# Shaping a nanobody against ribosomal protein bL21c

The target is large ribosomal subunit protein bL21c from Cyanidium caldarium: MTNYAIVKASGRQLWFEPGKYYNINYVHANPGDKIIFYKVLLLKNTNSLLIGKPFVEKVEVHATILQHLKDKKITVFKMQAKKGTKKKKGYKTVLTKIKINCIHNHKK

The starting nanobody, numbered sequentially along its chain, is: EVQLVESGGGLVQPGRSLTLSCAASGFSSSIKLAGWYRQAPGKQRELVAAIDDDLTNAADSVKGRFTISRDNAKNSIYLQMNSLRPEDTALYYCAAPDESSPLEMYWGQGTQVTVSS

Every structure and binding outcome here is a computer prediction, and none has been measured.

## CDR2 and its neighbouring loops

Variant 1 makes three substitutions in the binder: p.Leu33Met, p.Leu55Ile and p.Asn57Tyr. In CDR1, Leu33 rests against target Tyr4 and Trp15. In CDR2, Leu55 lies along target Lys44, Asn47 and Ser48, while Asn57 touches target Leu49 and Ile51 and hydrogen-bonds to the Leu49 backbone. The combination is predicted to be severely damaging, so the starting design remains the running best. No reliable bound arrangement emerges. One possible cause is that a bulky tyrosine cannot reproduce the short amide's bond to the backbone.

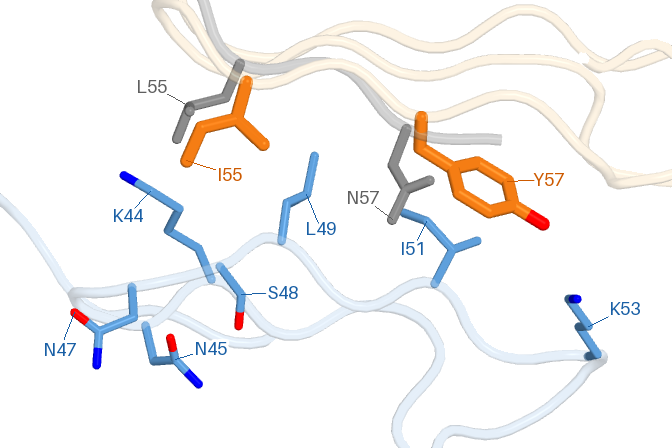
Binder substitutions p.Leu55Ile and p.Asn57Tyr, with old side chains in gray and new ones in orange, beside target Lys44, Asn47, Leu49 and Ile51 in blue. In every panel, a dashed line is a polar contact in that particular model; a bond that most other predictions lack is treated as absent in the text.

Variant 2 combines p.Leu55Trp, beside target Lys44, with p.Pro97Ala and p.Leu103Val in CDR3. Binder Pro97 leans on target Trp15, and binder Leu103 nestles among target Leu14, Phe16, Tyr22 and Ile24. The variant is expected to be a weaker binder. Its placement is uncertain, though trimming both CDR3 side chains may give up hydrophobic contact.

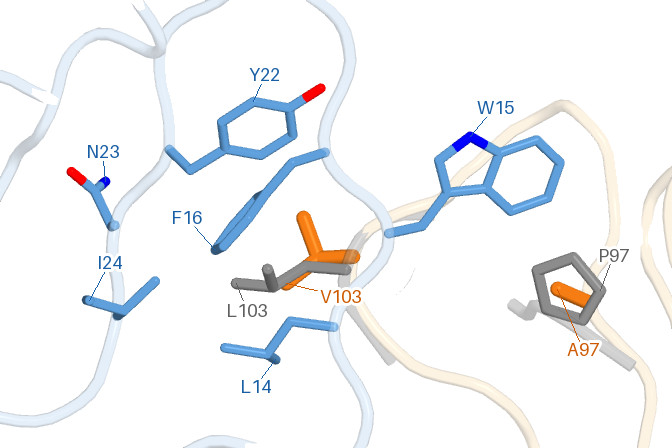
Substitutions p.Leu103Val and p.Pro97Ala near target Leu14, Trp15, Phe16 and Tyr22.

Variant 3 pairs p.Leu55Val with p.Pro102Leu, replacing the leucine beside target Lys44 and a proline that sits against target Trp15. The pair is predicted to be damaging. There are no dependable contacts to explain why, although removing a proline or adding a beta-branched valine can change the shapes a loop prefers.

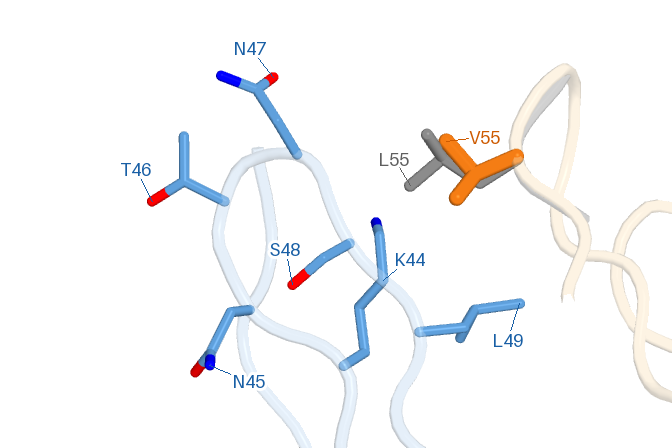
Substitution p.Leu55Val beside the target stretch from Lys44 to Leu49.

Variant 4 carries p.Asp53Ser, p.Leu55Asp and p.Pro102Gly. Binder Asp53 has no consistent partner, whereas Leu55 meets the target around Lys44 and Pro102 meets target Trp15. A weaker binder is expected. The model cannot settle on a complex, and the loss cannot be assigned to any one substitution.

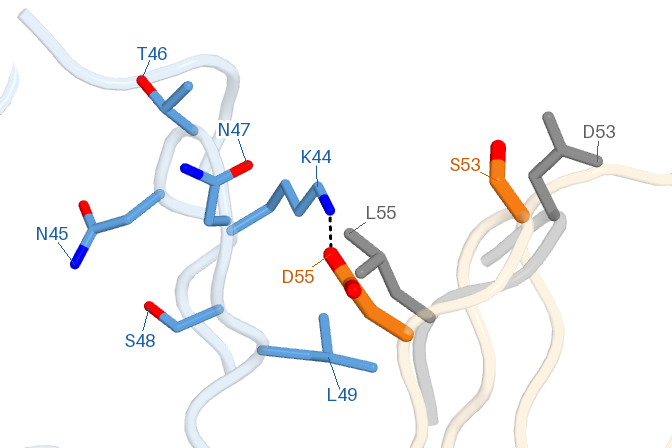
Substitutions p.Leu55Asp and p.Asp53Ser with target Lys44, Asn47 and Ser48.

Variant 5 joins p.Leu55Trp to p.Glu104Ala and p.Met105Gln. Besides the leucine near target Lys44, this replaces Glu104, which forms a salt bridge with target Arg12, and Met105, which grazes target Gln13. The set is predicted to be damaging.

The new Trp55 keeps the leucine's partners and adds target Leu49, while Gln105 contacts target Gln13 and Trp15 and hydrogen-bonds to the latter. However, Ala104 has no stable partner, binder Asp52 loses contact with target Leu49, and binder Leu103 loses target Phe16. These losses apparently outweigh the gains, which is why it pays to inspect unchanged residues too.

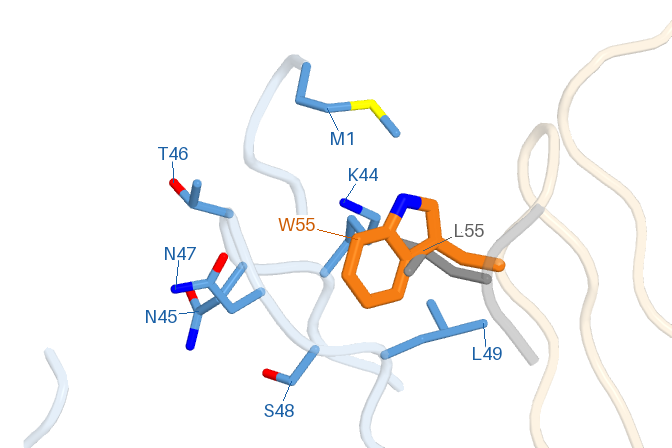
Substitution p.Leu55Trp among target Lys44, Asn47, Ser48 and Leu49.

Variant 6 brings p.Leu55Gln, p.Asn57Trp and p.Pro102Ile, at positions that contact target Lys44, Leu49 and Trp15 respectively. It is expected to be a much weaker binder. No trustworthy structure results, but as in variant 1, a large loss accompanies an aromatic ring in place of the binder's hydrogen-bonding Asn57.

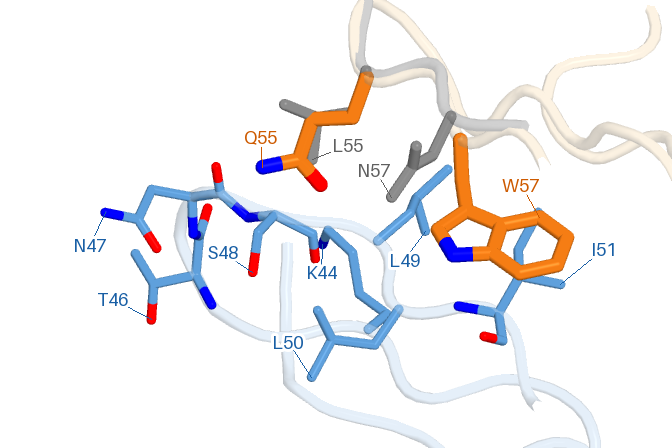
Substitutions p.Leu55Gln and p.Asn57Trp, overlaid on the earlier design's pose, near target Lys44, Leu49 and Ile51.

Variant 7 consists of p.Ala50Leu and p.Asp52Val. Binder Ala50 lightly brushes target Leu42, Leu49 and Ile51, while binder Asp52 contacts target Tyr4 and Leu49 and hydrogen-bonds to the tyrosine. The pair is predicted to be highly damaging. Without a well-defined complex, the reasons are conjecture: leucine may crowd a space that suits alanine, and valine's side chain cannot make the hydrogen bond.

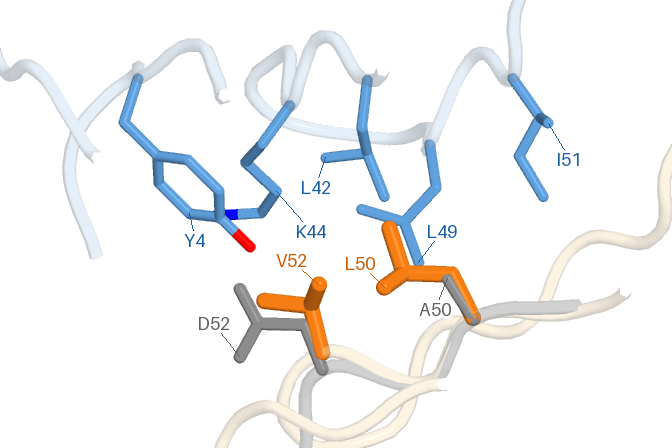
Substitutions p.Asp52Val and p.Ala50Leu, placed on the earlier design's pose, with target Tyr4, Leu42, Leu49 and Ile51.

## CDR3 and the target's aromatic residues

Variant 8 introduces p.Pro102Tyr and p.Leu103Met. The proline rests on target Trp15, and the leucine on target Leu14, Phe16, Tyr22 and Ile24. The pair is predicted to be tolerated, with no clear gain, and is not carried forward. Binder Tyr102 only skims target Tyr22, which is also the sole partner left to Met103. Shedding so much contact at no evident cost suggests that the original packing here contributes less than its appearance implies.

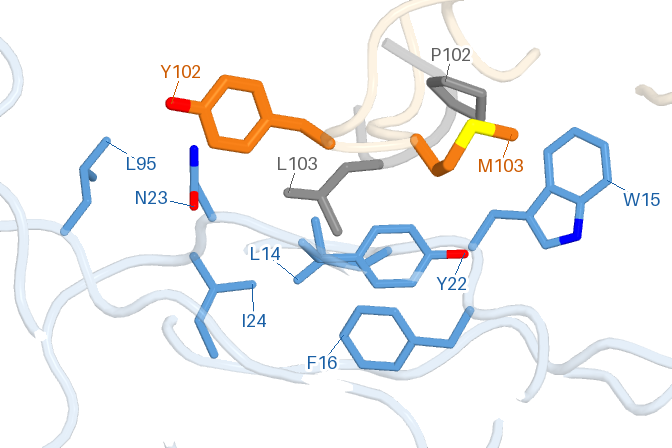
Substitutions p.Leu103Met and p.Pro102Tyr near target Leu14, Trp15, Tyr22 and Ile24.

Variant 9 couples p.Asn57Phe with p.Met105His, replacing the amide bonded to the target Leu49 backbone and the methionine at the edge of target Gln13. Far weaker binding is expected. The binder finds no convincing position. Phenylalanine has no side-chain group to replace that hydrogen bond, which adds to the suspicion that Asn57 matters, although the histidine may also contribute.

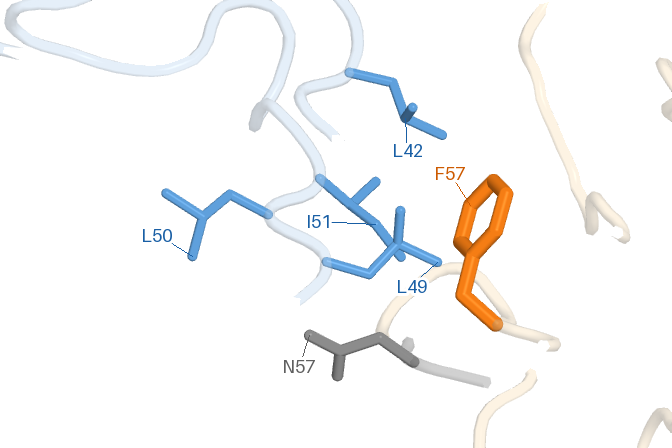
Substitution p.Asn57Phe beside target Leu42, Leu49, Leu50 and Ile51.

Variant 10 contains p.Leu33Asp, p.Ile51Thr and p.Thr56Ser. Binder Leu33 lies against target Tyr4 and Trp15, and the binder's Ile51 and Thr56 make only glancing contact with target Leu49. The set is predicted to be severely damaging. Its contacts cannot be read reliably, but burying a carboxylate against aromatic rings is a plausible cost, because the charge must shed water with little in return.

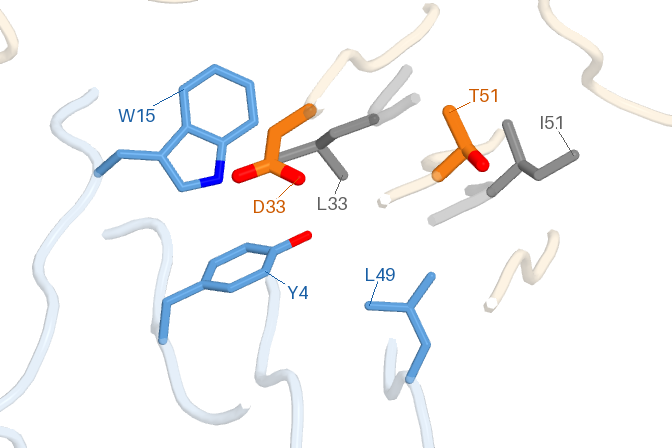
Binder substitutions p.Leu33Asp and p.Ile51Thr with target Tyr4, Trp15 and Leu49.

Variant 11 makes p.Asp52Ser, p.Leu55Lys and p.Leu103Asp. The old residues respectively bond to target Tyr4, lie beside target Lys44 and occupy the patch around target Phe16. The result is expected to be a much weaker binder, and its bound geometry is unresolved. Each substitution is a possible cause: serine may fall short of the tyrosine, lysine brings like charges together, and aspartate faces a largely nonpolar surface.

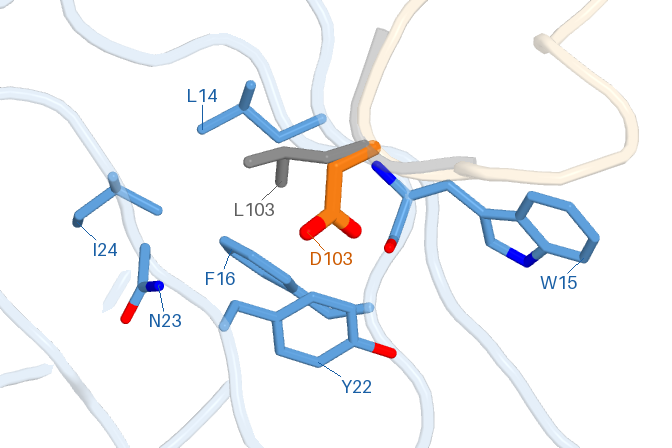
Substitution p.Leu103Asp, superimposed on the earlier design's pose, near target Leu14, Phe16, Tyr22 and Ile24.

Variant 12 makes p.Asp54Glu, p.Pro102Gly and p.Leu103Gly. Binder Asp54 has no lasting contact, Pro102 touches target Trp15, and Leu103 occupies the patch around target Phe16. The combination is predicted to be advantageous, and all three substitutions enter the new running best.

Binder Gly103 now forms a backbone-to-backbone hydrogen bond with target Trp15, while Gly102 just reaches target Tyr22 and Glu54 has no steady partner. Nearby, binder Glu104 gains packing against target Arg12, and binder Met105 against target Ile6. Glycine is small and permits unusual backbone angles, so it probably lets CDR3 approach the target strand closely enough to pair with it. The individual contributions are not separated.

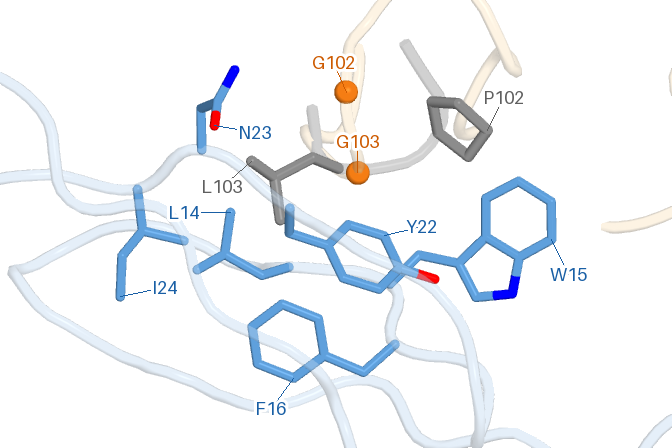
Substitutions p.Leu103Gly and p.Pro102Gly beside target Leu14, Trp15, Phe16 and Tyr22.

Variant 13 applies p.Gly102Tyr and p.Gly103Trp to this running best, replacing the glycine near target Tyr22 and the one bonded to target Trp15. It is expected to be a weaker binder. Binder Tyr102 still only brushes target Tyr22, and Trp103 lies against target Trp15 and Tyr22 without the backbone bond. Aromatic packing seems a poor exchange for close main-chain pairing here.

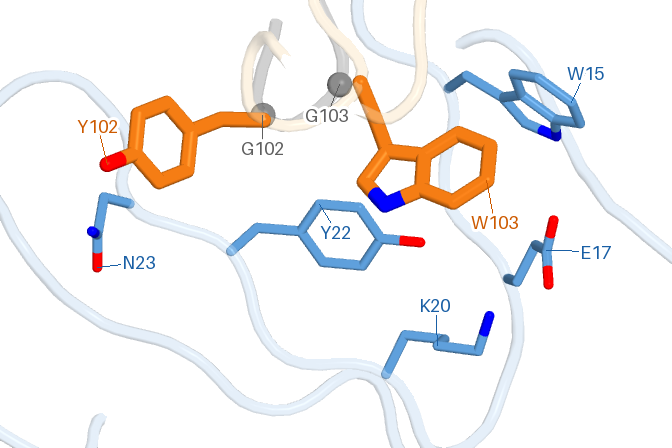
Substitutions p.Gly103Trp and p.Gly102Tyr near target Trp15 and Tyr22.

## CDR1 and the charged flanks

Variant 14 combines p.Leu33Met, p.Ala50Gln and p.Pro97Ile. Binder Leu33 contacts target Tyr4 and Trp15, Ala50 sits just within reach of target Leu42, Leu49 and Ile51, and Pro97 rests on target Trp15. The set is predicted to be strongly damaging. No dependable complex is available, though the result echoes variant 7 and may mean that there is little room at binder position 50.

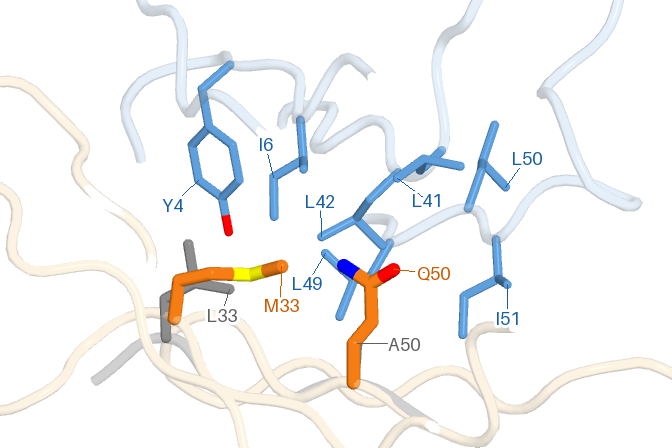
Substitutions p.Leu33Met and p.Ala50Gln, overlaid on the earlier design's pose, with target Tyr4, Ile6, Leu42 and Leu49.

Variant 15 carries p.Leu33Asp, p.Ala59Ser and p.Glu104Asp. The leucine faces target Tyr4 and Trp15, the alanine grazes target Ile51, and the glutamate pairs with target Arg12. A far weaker binder is expected. Its placement is too uncertain to interpret, but it shares p.Leu33Asp with variant 10, again suggesting that charge is unwelcome on that aromatic surface.

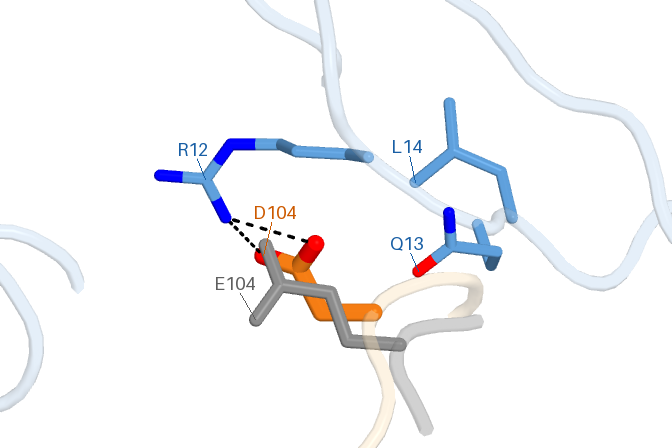
Substitution p.Glu104Asp beside target Arg12, Gln13 and Leu14.

Variant 16 brings p.Leu33Trp, p.Asp52Glu and p.Glu104His. Binder Leu33 and Asp52 both contact target Tyr4, and Glu104 forms the salt bridge with target Arg12. Together the substitutions are predicted to be severely damaging. The model offers no firm contacts. Enlarging two residues beside the same tyrosine might crowd it, but that cannot be separated from the change at position 104.

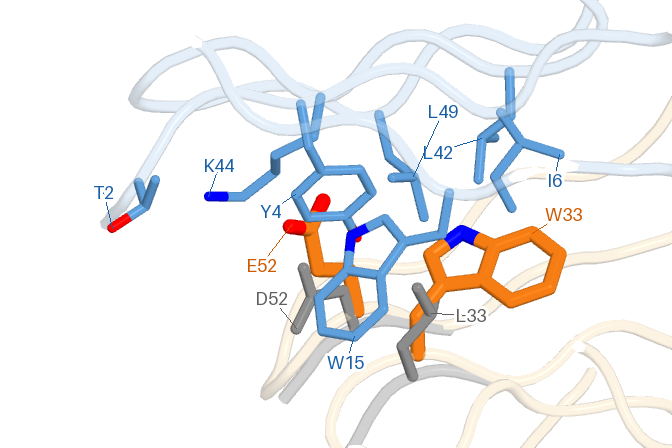
Substitutions p.Leu33Trp and p.Asp52Glu, placed on the earlier design's pose, near target Tyr4, Ile6, Trp15 and Lys44.

Variant 17 brings p.Leu55Asp, p.Thr56Ser and p.Glu104His. Binder Leu55 lies along target Lys44, Asn47 and Ser48, Thr56 skims target Leu49, and Glu104 pairs with target Arg12. This variant is expected to be a stronger binder and becomes the running best, with all three substitutions retained.

Both the new Asp55 and the previously unengaged Glu54 form salt bridges with target Lys44. Binder Ser56 still skims target Leu49, and His104 rests on target Leu14 in place of Arg12. Binder Leu33 shifts from target Trp15 to Ile6, and binder Asp52 loses its packing against target Tyr4 and Leu49.

The acidic pair around the lysine is a likely source of the gain. Yet p.Leu55Asp also appears in variant 4, with its predicted loss, so any benefit seems to depend on the surrounding residues, perhaps including Glu54.

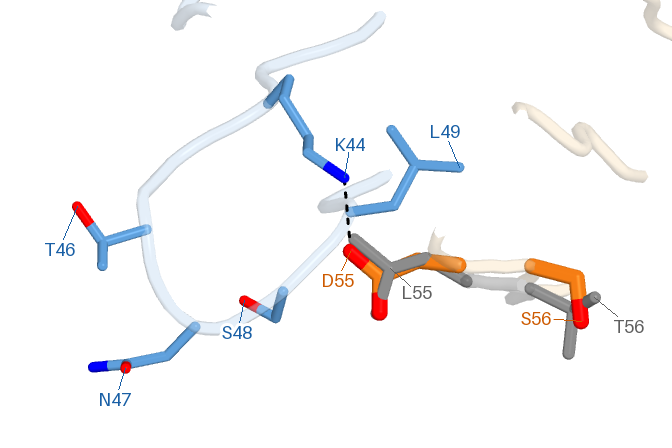
Substitutions p.Leu55Asp and p.Thr56Ser with target Lys44, Asn47, Ser48 and Leu49.

Variant 18 introduces p.Leu33Ile, p.Asn57Tyr and p.Gly103Glu. Binder Leu33 now touches target Tyr4 and Ile6, while Asn57 and Gly103 bond to the backbones of target Leu49 and Trp15 respectively. The set is predicted to be highly damaging. No credible arrangement emerges, and a reasonable guess is that both attachments to the target's main chain are disturbed at once.

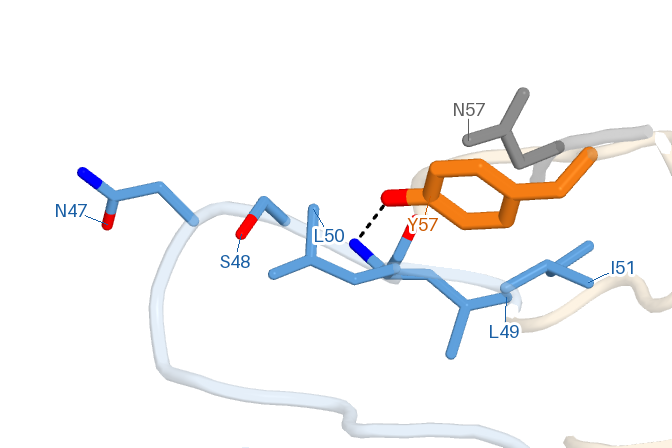
Substitution p.Asn57Tyr beside the target stretch from Asn47 to Ile51.

Variant 19 pairs p.Leu33Phe with p.Met105Leu. In the running best, the leucine contacts target Tyr4 and Ile6, and the methionine lies against target Gln13. The pair is predicted to be advantageous and is kept.

Binder Phe33 holds on to target Tyr4 and Ile6 and also reaches Trp15 and Leu42, while binder Leu105 preserves the contact with target Gln13. A flat, nonpolar ring probably fills this hydrophobic site more completely than leucine, although p.Met105Leu may share the credit. Size alone is no sure guide, since the still larger tryptophan accompanies a severe predicted loss in variant 16.

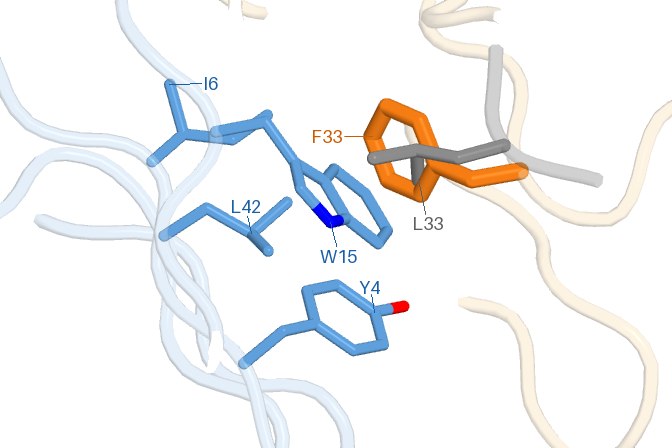
Substitution p.Leu33Phe among target Tyr4, Ile6, Trp15 and Leu42.

## The whole interface

Variant 19 is the best design overall and is expected to be a much stronger binder than the starting nanobody. It carries p.Leu33Phe, p.Asp54Glu, p.Leu55Asp, p.Thr56Ser, p.Pro102Gly, p.Leu103Gly, p.Glu104His and p.Met105Leu.

Its sequence is: EVQLVESGGGLVQPGRSLTLSCAASGFSSSIKFAGWYRQAPGKQRELVAAIDDEDSNAADSVKGRFTISRDNAKNSIYLQMNSLRPEDTALYYCAAPDESSGGHLYWGQGTQVTVSS

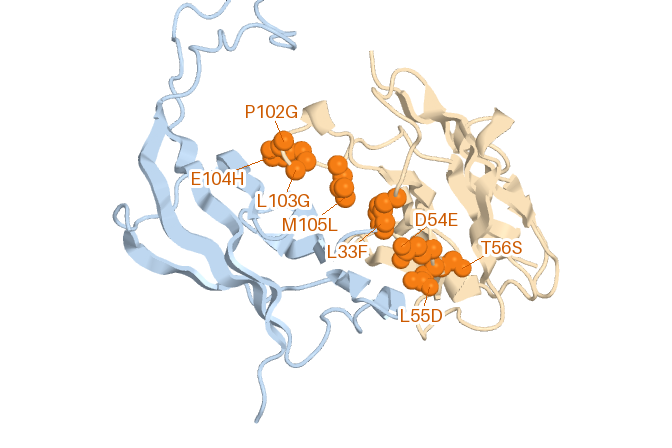
The whole final complex, with the target in pale blue, the binder in pale orange and side chains that differ from the start as orange spheres.

The predictions favor a hydrophobic centre flanked by well-placed polar groups. At binder position 33, they favor phenylalanine against target Tyr4, Ile6, Trp15 and Leu42. In CDR2 they favor an acidic cluster, with Asp52, Glu54 and Asp55 all forming salt bridges to target Lys44. Hydrogen bonds add to this, from Asp52 to target Tyr4, from Glu54 to the target Met1 backbone, and from Asn57 to the target Leu49 backbone.

In CDR3, the favored arrangement has glycines at 102 and 103, with the latter pairing its backbone with target Trp15. Binder Pro97, His104 and Leu105 rest on target Trp15, Leu14 and Gln13 respectively, and a salt bridge to target Arg12 appears dispensable. The binder's framework also takes part, though no variant tests it: Tyr37 and Trp107 meet target Gln13, Gln44 bonds to target Lys8, Leu47 covers target Leu42 and Ile51, and Asp60 pairs with target Lys53.

Because every variant changes several residues, the cautions rest on recurring patterns. The predictions argue against an aromatic ring at binder position 57, aspartate at 33, a larger side chain at 50 or replacing Asp52. Once Gly103 pairs with the target strand, they also favor keeping that position free of bulky or acidic side chains.